Client: The target is a RusA family crossover junction endodeoxyribonuclease from unclassified Roseibium.

Target sequence: MTENWLSLPFPPSVNAMYRNVSGKGRVKSADYKKWEKQAGFLILEAKPRPHTGPVRISYTFGAKSGRWDMSNFIKAIEDLLVTHGLIEDDSAKIIKRFTVTQNPNLEGVLVRVTGGGIKEGEHDP

Starting minibinder: QLLPKYAFLEEFDRMLKAGATEAELKAFAEANGVKFTAEGFDPKEPDKPFTPTMDFLNEPAAQ

The two are predicted to dock like this:
Amino acid sequence: MTENWLSLPFPPSVNAMYRNVSGKGRVKSADYKKWEKQAGFLILEAKPRPHTGPVRISYTFGAKSGRWDMSNFIKAIEDLLVTHGLIEDDSAKIIKRFTVTQNPNLEGVLVRVTGGGIKEGEHDP
Amino acid sequence: QLLPKYAFLEEFDRMLKAGATEAELKAFAEANGVKFTAEGFDPKEPDKPFTPTMDFLNEPAAQ
């Protein structure tokens, strides 16, 4: 069993992720682009082993979110995992299960990705 | 047919905020090929921490 642990900054609030721009519709905000760069650097620094095939994801969100808008936060994180090649895509074919936990003592988000084989003879879990 | 994954999650969030019961949420998830289970869920306090688990049982859920 392979797994990757990522400690990422908390994504911006849902109303801070996108802005309406006349003639263009909804575009990523500066805060969202900044978050993508910060979180992307942390992923690259962690040097995770890419998952092949189905995965399961456990999210632990800090209490600062406090609200049940987790769908948008999860989408932002999963898009980033795909962009950096940690998982093949964010469809239900690949992400077979996710669990969300809130921890008031956490700053940011812990992301645990498990399952899928690393093809290169990964050692036992 | 089945809602795309993130559209399903958005509607699930809306139902949760509207005070849907666990049974209603499970039925909605099942209709969309998702098994929903939870620990610590209280529909009167949807912002209270609880642990949802979503299992995507049917492929392909439209994305």
């Amino acid at each position: 069993m392979t797994e990757n642990w990522l400690s990422l900054p908390f994504p911006p609030s849902v109303n801070a992720m996108y802005r309406n721009v006349s003639g263009k519709g909804r575009v990523k905000s500066a805060d969202y682009k900044k978050w993508e760069k910060q979180a992307g650097f942390l992923i690259l620094e962690a040097k995770p082993r890419p998952h092949t095939g189905p995965v399961r994801i456990s999210y632990t969100f800090g209490a600062k979110s406090g609200r049940w808008d987790m769908s948008n936060f999860i989408k932002a994180i999963e898009d980033l995992l795909v962009t950096h090649g940690l998982i093949e895509d964010d469809s239900a074919k690949i992400i077979k299960r996710f669990t969300v936990t809130q921890n008031p003592n956490l700053e940011g988000v812990l992301v645990r990705v498990t399952g899928g084989g690393i093809k290169e003879g990964e050692h036992d879990p | 047919q089945l809602l795309p994954k993130y559209a399903f999650l958005e509607e699930f969030d809306r139902m949760l905020k509207a005070g849907a019961t666990e049974a209603e949420l499970k039925a909605f998830a099942e209709a969309n090929g998702v098994k929903f289970t939870a620990e610590g869920f209280d529909p009167k306090e949807p912002d209270k921490p609880f642990t949802p688990t979503m299992d995507f049982l049917n492929e392909p859920a439209a994305q």

Consultant: Every structure and outcome here is a computed view of the interface, not a laboratory measurement.

Client: The first round is F50Q, on the binder's second strand, where F50 rests against target W68. Is it true that this would leave binding unaffected?

Consultant: No, predicted binding drops, and the binder has no reliable placement. Glutamine probably cannot reproduce the contact between two aromatic rings.

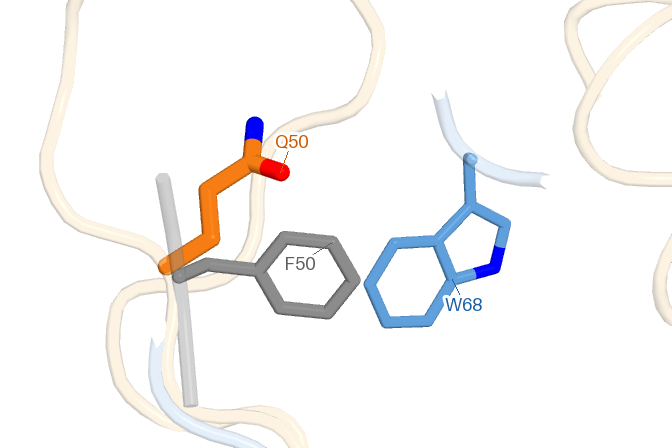
F50Q laid onto the parent's pose near W68, with the old side chain gray, the new one orange and target residues blue. In every panel, a dashed line is a polar contact in that particular model; some don't hold up in repeat predictions, and the text doesn't count them.

Client: Next is F12M/F56R. F12, on the first helix, has no steady contact; strand residue F56 touches target A92 and F98 and hydrogen-bonds to K96's backbone. Describe the change in predicted affinity.

Consultant: It holds roughly steady, so the parent stays. M12 reaches target M70, while R56 gives up A92 and shifts its backbone bond to F98. Gains and losses may cancel.

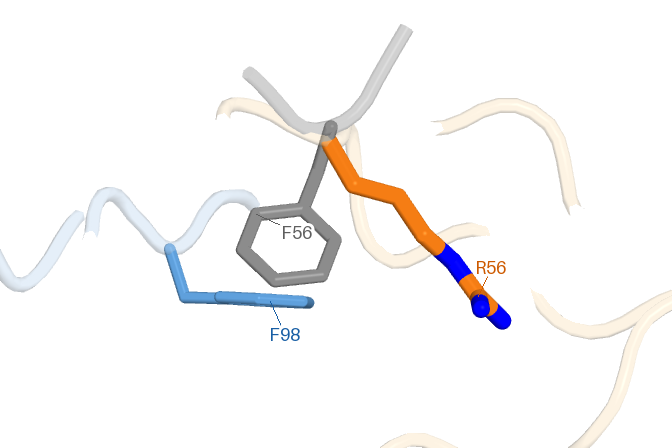
F56R near target F98, with the old binder laid onto the new pose.

Client: What consequence does K35D/T37S/P52I have for binding? K35 and T37, on the first strand, have no steady contacts. P52, on the second, touches target W68 and V100 and pairs with V100's backbone.

Consultant: Essentially none is predicted, and the parent stays. I52 keeps the backbone bond without the packing, and D35 and S37 make no lasting contact. Individual effects could be hidden in the combination.

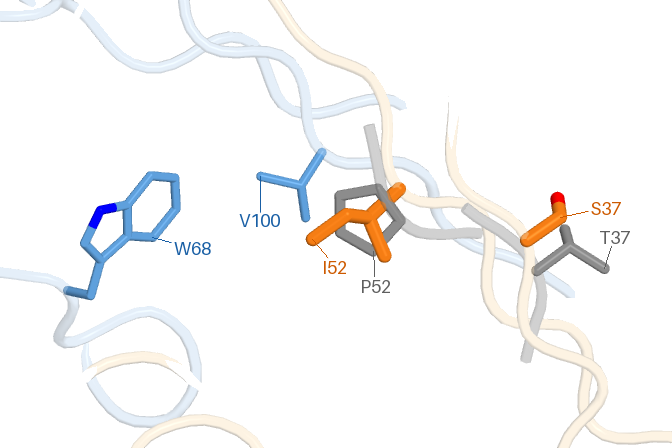
P52I and T37S, shown with target W68 and V100.

Client: In L9Q/D55E, helix residue L9 sits against target S71 and F98, and strand residue D55 forms a salt bridge with target R97. Would binding be unaffected?

Consultant: No, it is predicted to drop, with no trustworthy pose. A polar amide may suit the surface of F98 poorly, but the two replacements cannot be separated here.

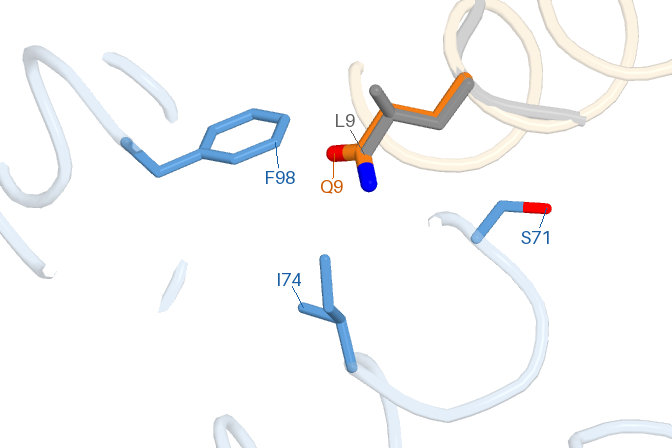
L9Q beside target S71, I74 and F98.

Client: Describe the change in predicted affinity from L9V alone, replacing that same leucine against target S71 and F98.

Consultant: It falls sharply, again without a dependable pose. Valine is hydrophobic but shorter, and its branching near the backbone suits helices less well, so leucine's shape probably matters.

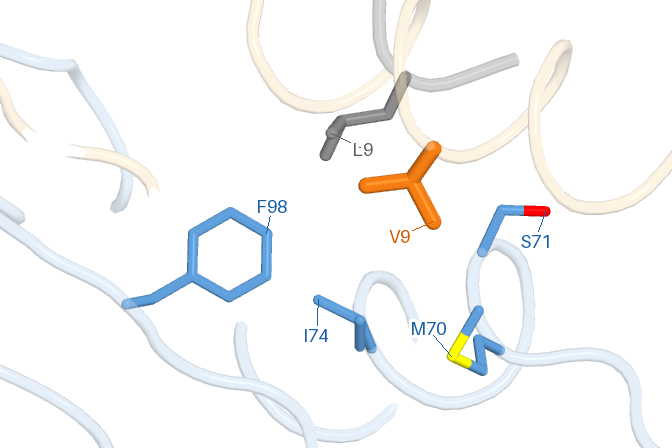
L9V among target M70, S71, I74 and F98.

Client: Strand residue M54 lies against target F98 and pairs with its backbone. What does M54K do to binding?

Consultant: Modelled binding becomes much weaker, and the pose is uncertain. Burying a charged amine against F98 is probably too costly.

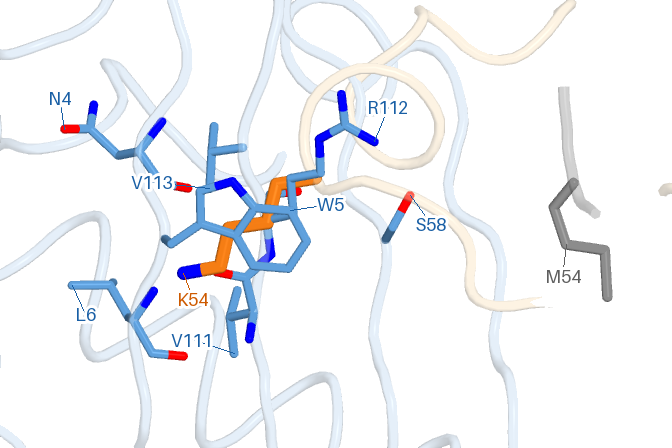
M54K laid onto the parent's pose, with target N4, W5, L6, S58, V111, R112 and V113 drawn.

Client: Now P52I alone, replacing the proline that touches target W68 and V100. Is it true that binding would be unaffected?

Consultant: No, predicted binding rises, and this becomes the parent. I52 keeps the backbone bond to V100, binder P46 and K48 gain backbone hydrogen bonds to target Q102, and binder D13 meets target D69. Isoleucine favors strands and has the backbone NH that proline lacks, which may help the pairing. The contacts don't explain why the earlier combination showed no gain.

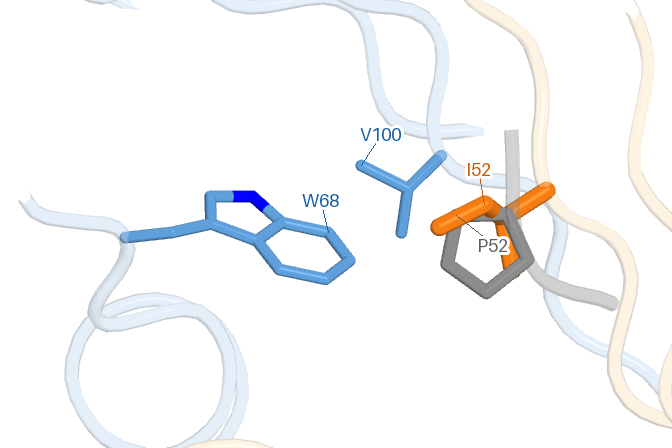
P52I beside target W68 and V100.

Client: In K5E/F56W, helix residue K5 forms a salt bridge with target E78 and hydrogen-bonds to D90's backbone. F56 touches target A92 and F98 and pairs with K96. How does predicted affinity change?

Consultant: It falls steeply, and the parent stays. E5 touches F98 but puts a negative charge near E78. W56 keeps the packing and loses the backbone bond. Charge repulsion is a plausible cause, though either replacement could contribute.

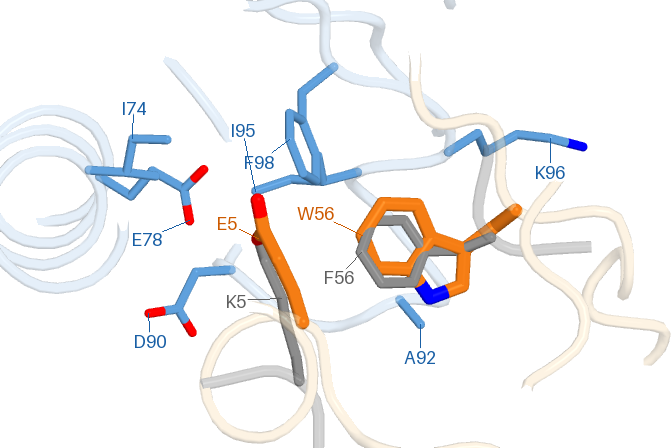
F56W and K5E with target I74, E78, D90, A92, I95, K96 and F98.

Client: What consequence does P46L/D55E have? Loop residue P46 makes a backbone hydrogen bond to target Q102; D55 bridges to target R97 and touches I118.

Consultant: Binding is predicted to strengthen, and both replacements join the parent. L46 keeps the Q102 bond and adds packing on target W68. E55 lies against R97 without the salt bridge, and binder F56 gains packing on target K96. Covering more of the tryptophan may help, but neither replacement is isolated.

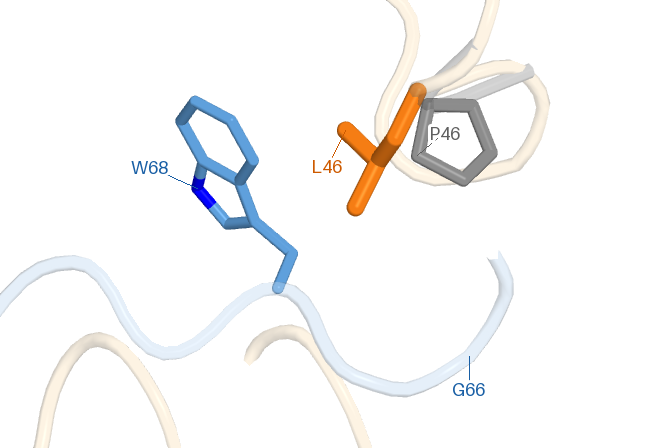
P46L near target G66 and W68.

Client: Next is F50Q/T53M. F50 now touches target W68 and Q102 and pairs with Q102's backbone. Strand residue T53 touches target R97 and hydrogen-bonds to T99. Is binding left unaffected?

Consultant: No, the prediction is weaker, so the parent stays. Q50 keeps only the backbone bond, while M53 lies along R97 and T99 without the hydrogen bond. Since F50Q also hurt alone, the missing ring is the likelier cause.

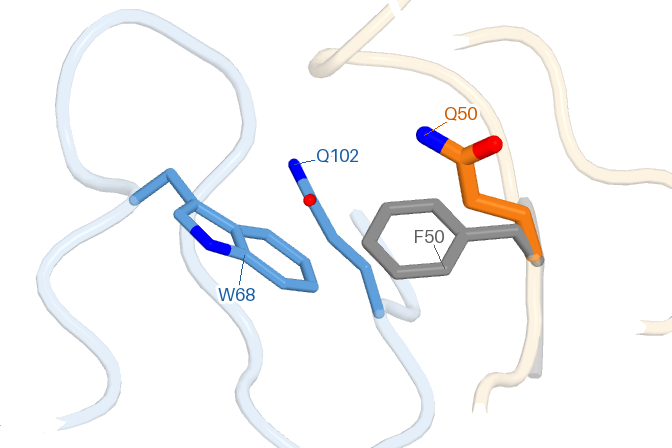
F50Q beside target W68 and Q102.

Client: In K17E/I52V/E59D, helix residue K17 bridges to target D69 and bonds to W68's backbone. I52 packs and pairs with target V100, and loop residue E59 touches target K93. Describe the change in predicted affinity.

Consultant: It falls, and none is kept. E17 bridges to target R67 instead, V52 keeps only its backbone bond, and D59 hardly reaches K93. Shorter side chains may cost contact, but the loss cannot be assigned to one replacement.

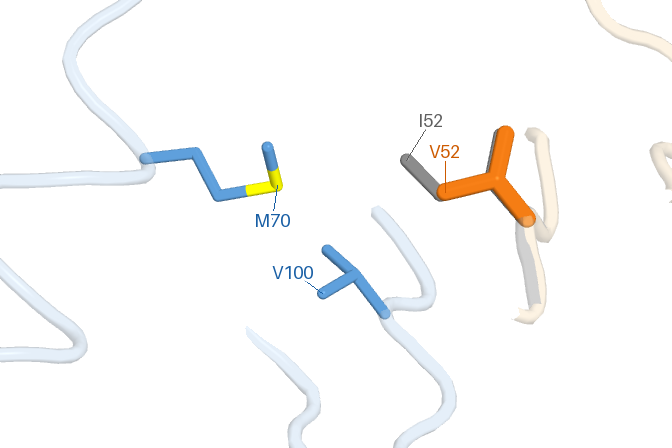
I52V near target M70 and V100.

Client: What does L9Y do to binding, replacing the leucine against target S71 and F98?

Consultant: Predicted binding becomes weaker. Tyrosine touches the same residues, so the contacts don't explain it. Together with the valine and glutamine results, this suggests a space best fitted by leucine.

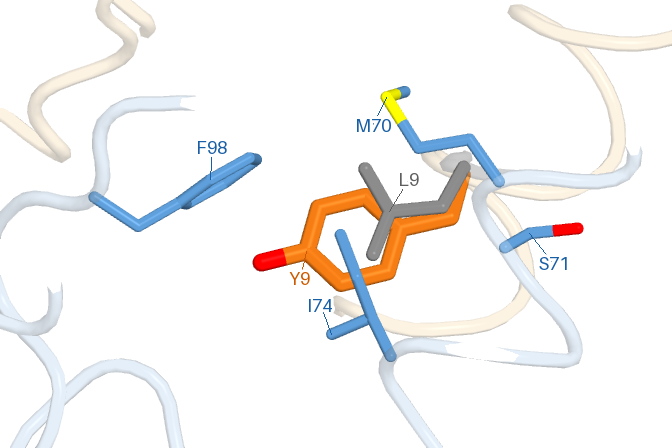
L9Y among target M70, S71, I74 and F98.

Client: In E10W/I52M/F56V, helix residue E10 grazes target S71, I52 lies on target V100, and F56 contacts target A92, K96 and F98. Would binding be unaffected?

Consultant: No, it is predicted to drop sharply. W10 still only grazes S71, and M52 touches M70 and V100. V56 loses A92 and K96, backbone bond included, and scarcely meets F98. That end of the strand may loosen, although all three replacements remain suspects.

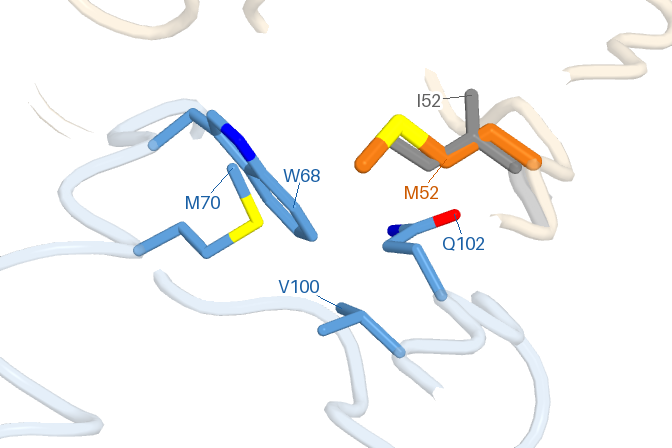
I52M with target W68, M70, V100 and Q102, the old binder laid onto the new pose.

Client: How does predicted affinity change with K35T/P49D/E55D? K35 has no steady contact, loop residue P49 touches target P104, and E55 touches target R97.

Consultant: It falls a long way, although D55 regains the R97 salt bridge and D49 still touches P104. T35 makes no steady contact. Binder F56, E59 and P60 lose packing on target K96, K93 and A92, respectively. The bridge apparently cannot compensate, and the responsible replacement is unclear.

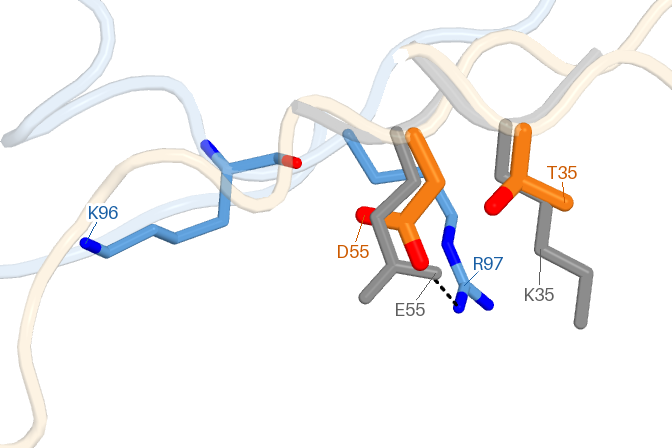
E55D and K35T, shown with target K96 and R97.

Client: What consequence does F50I have, replacing the ring against target W68 and Q102?

Consultant: Modelled binding becomes much weaker. I50 keeps W68 and the backbone bond but stops packing on Q102. Binder L46 loses W68, and binder I52 trades V100 for W68. As with glutamine, the flat ring seems to be missed; hydrophobicity alone is apparently insufficient.

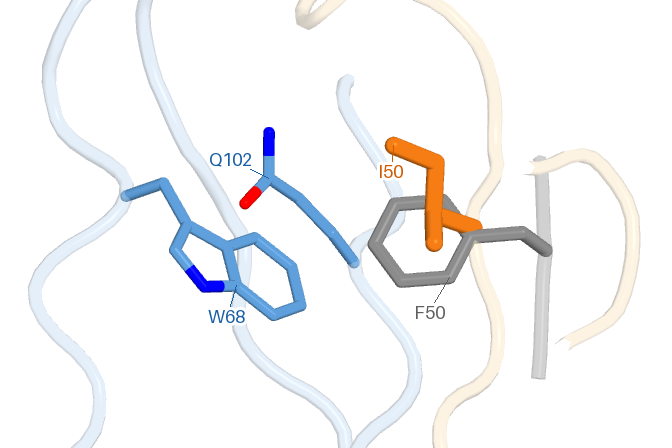
F50I beside target W68 and Q102.

Client: In K5R/T53M/M54F, K5 bonds to target E78 and D90, T53 contacts target R97 and T99, and M54 packs and pairs with target F98. Is it true that binding would be unaffected?

Consultant: No, predicted binding rises, and all three are kept. R5 retains both polar bonds and adds packing on A92, I95 and F98. M53 lies along R97 and T99. F54 keeps F98 and reaches target M70, while binder F56 loses packing on K96 and F98. Fuller coverage of the hydrophobic patch probably helps, but no single replacement can be credited.

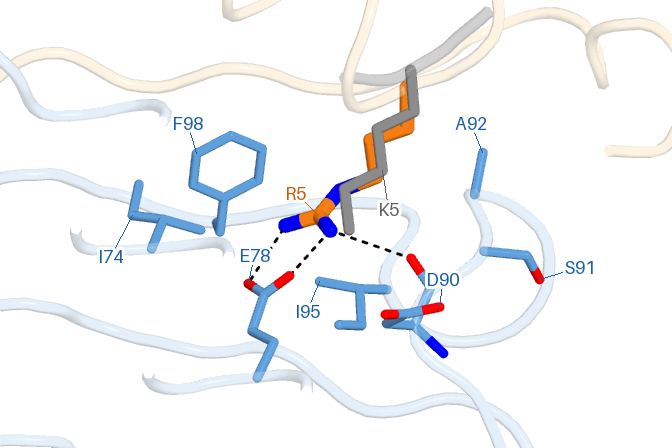
K5R among target I74, E78, D90, S91, A92, I95 and F98.

Client: Which design is best overall?

Consultant: The one carrying K5R/P46L/P52I/T53M/M54F/D55E. It has a confidently modelled interface and is predicted to bind far better than the start.

Final sequence: QLLPRYAFLEEFDRMLKAGATEAELKAFAEANGVKFTAEGFDPKELDKPFTIMFEFLNEPAAQ

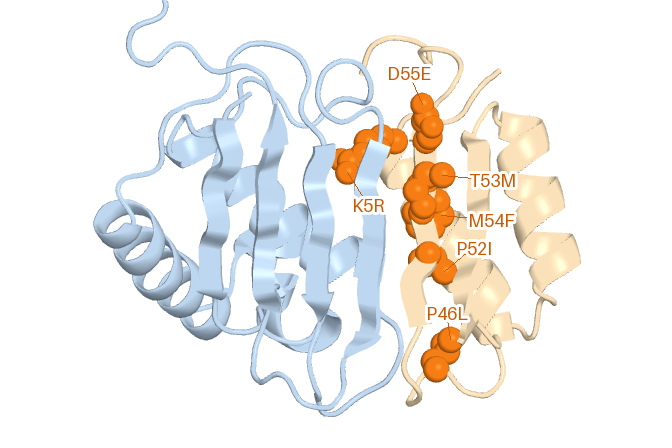
The whole final complex, with the target pale blue, the binder pale orange and side chains that differ from the start as orange spheres.

Client: What does this target want from a binder?

Consultant: The predictions favor a strand whose residues 50, 52, 54 and 56 pair with the backbone of target Q102, V100, F98 and K96. The best-supported side chains are phenylalanine at 50 against target W68, isoleucine at 52, and leucine at helix position 9 against target S71 and F98. Position 54 appears to need a hydrophobic residue.

Evidence from combined replacements also favors a long, positive side chain at 5 near target E78 and leucine at 46 over W68. Binder Y6 and D13 contribute modelled hydrogen bonds but are never varied.

The predictions argue against losing the ring at 50, shrinking or enlarging leucine 9, and putting lysine at 54. Less certainly, they disfavor an acid at 5 and valine or tryptophan at 56.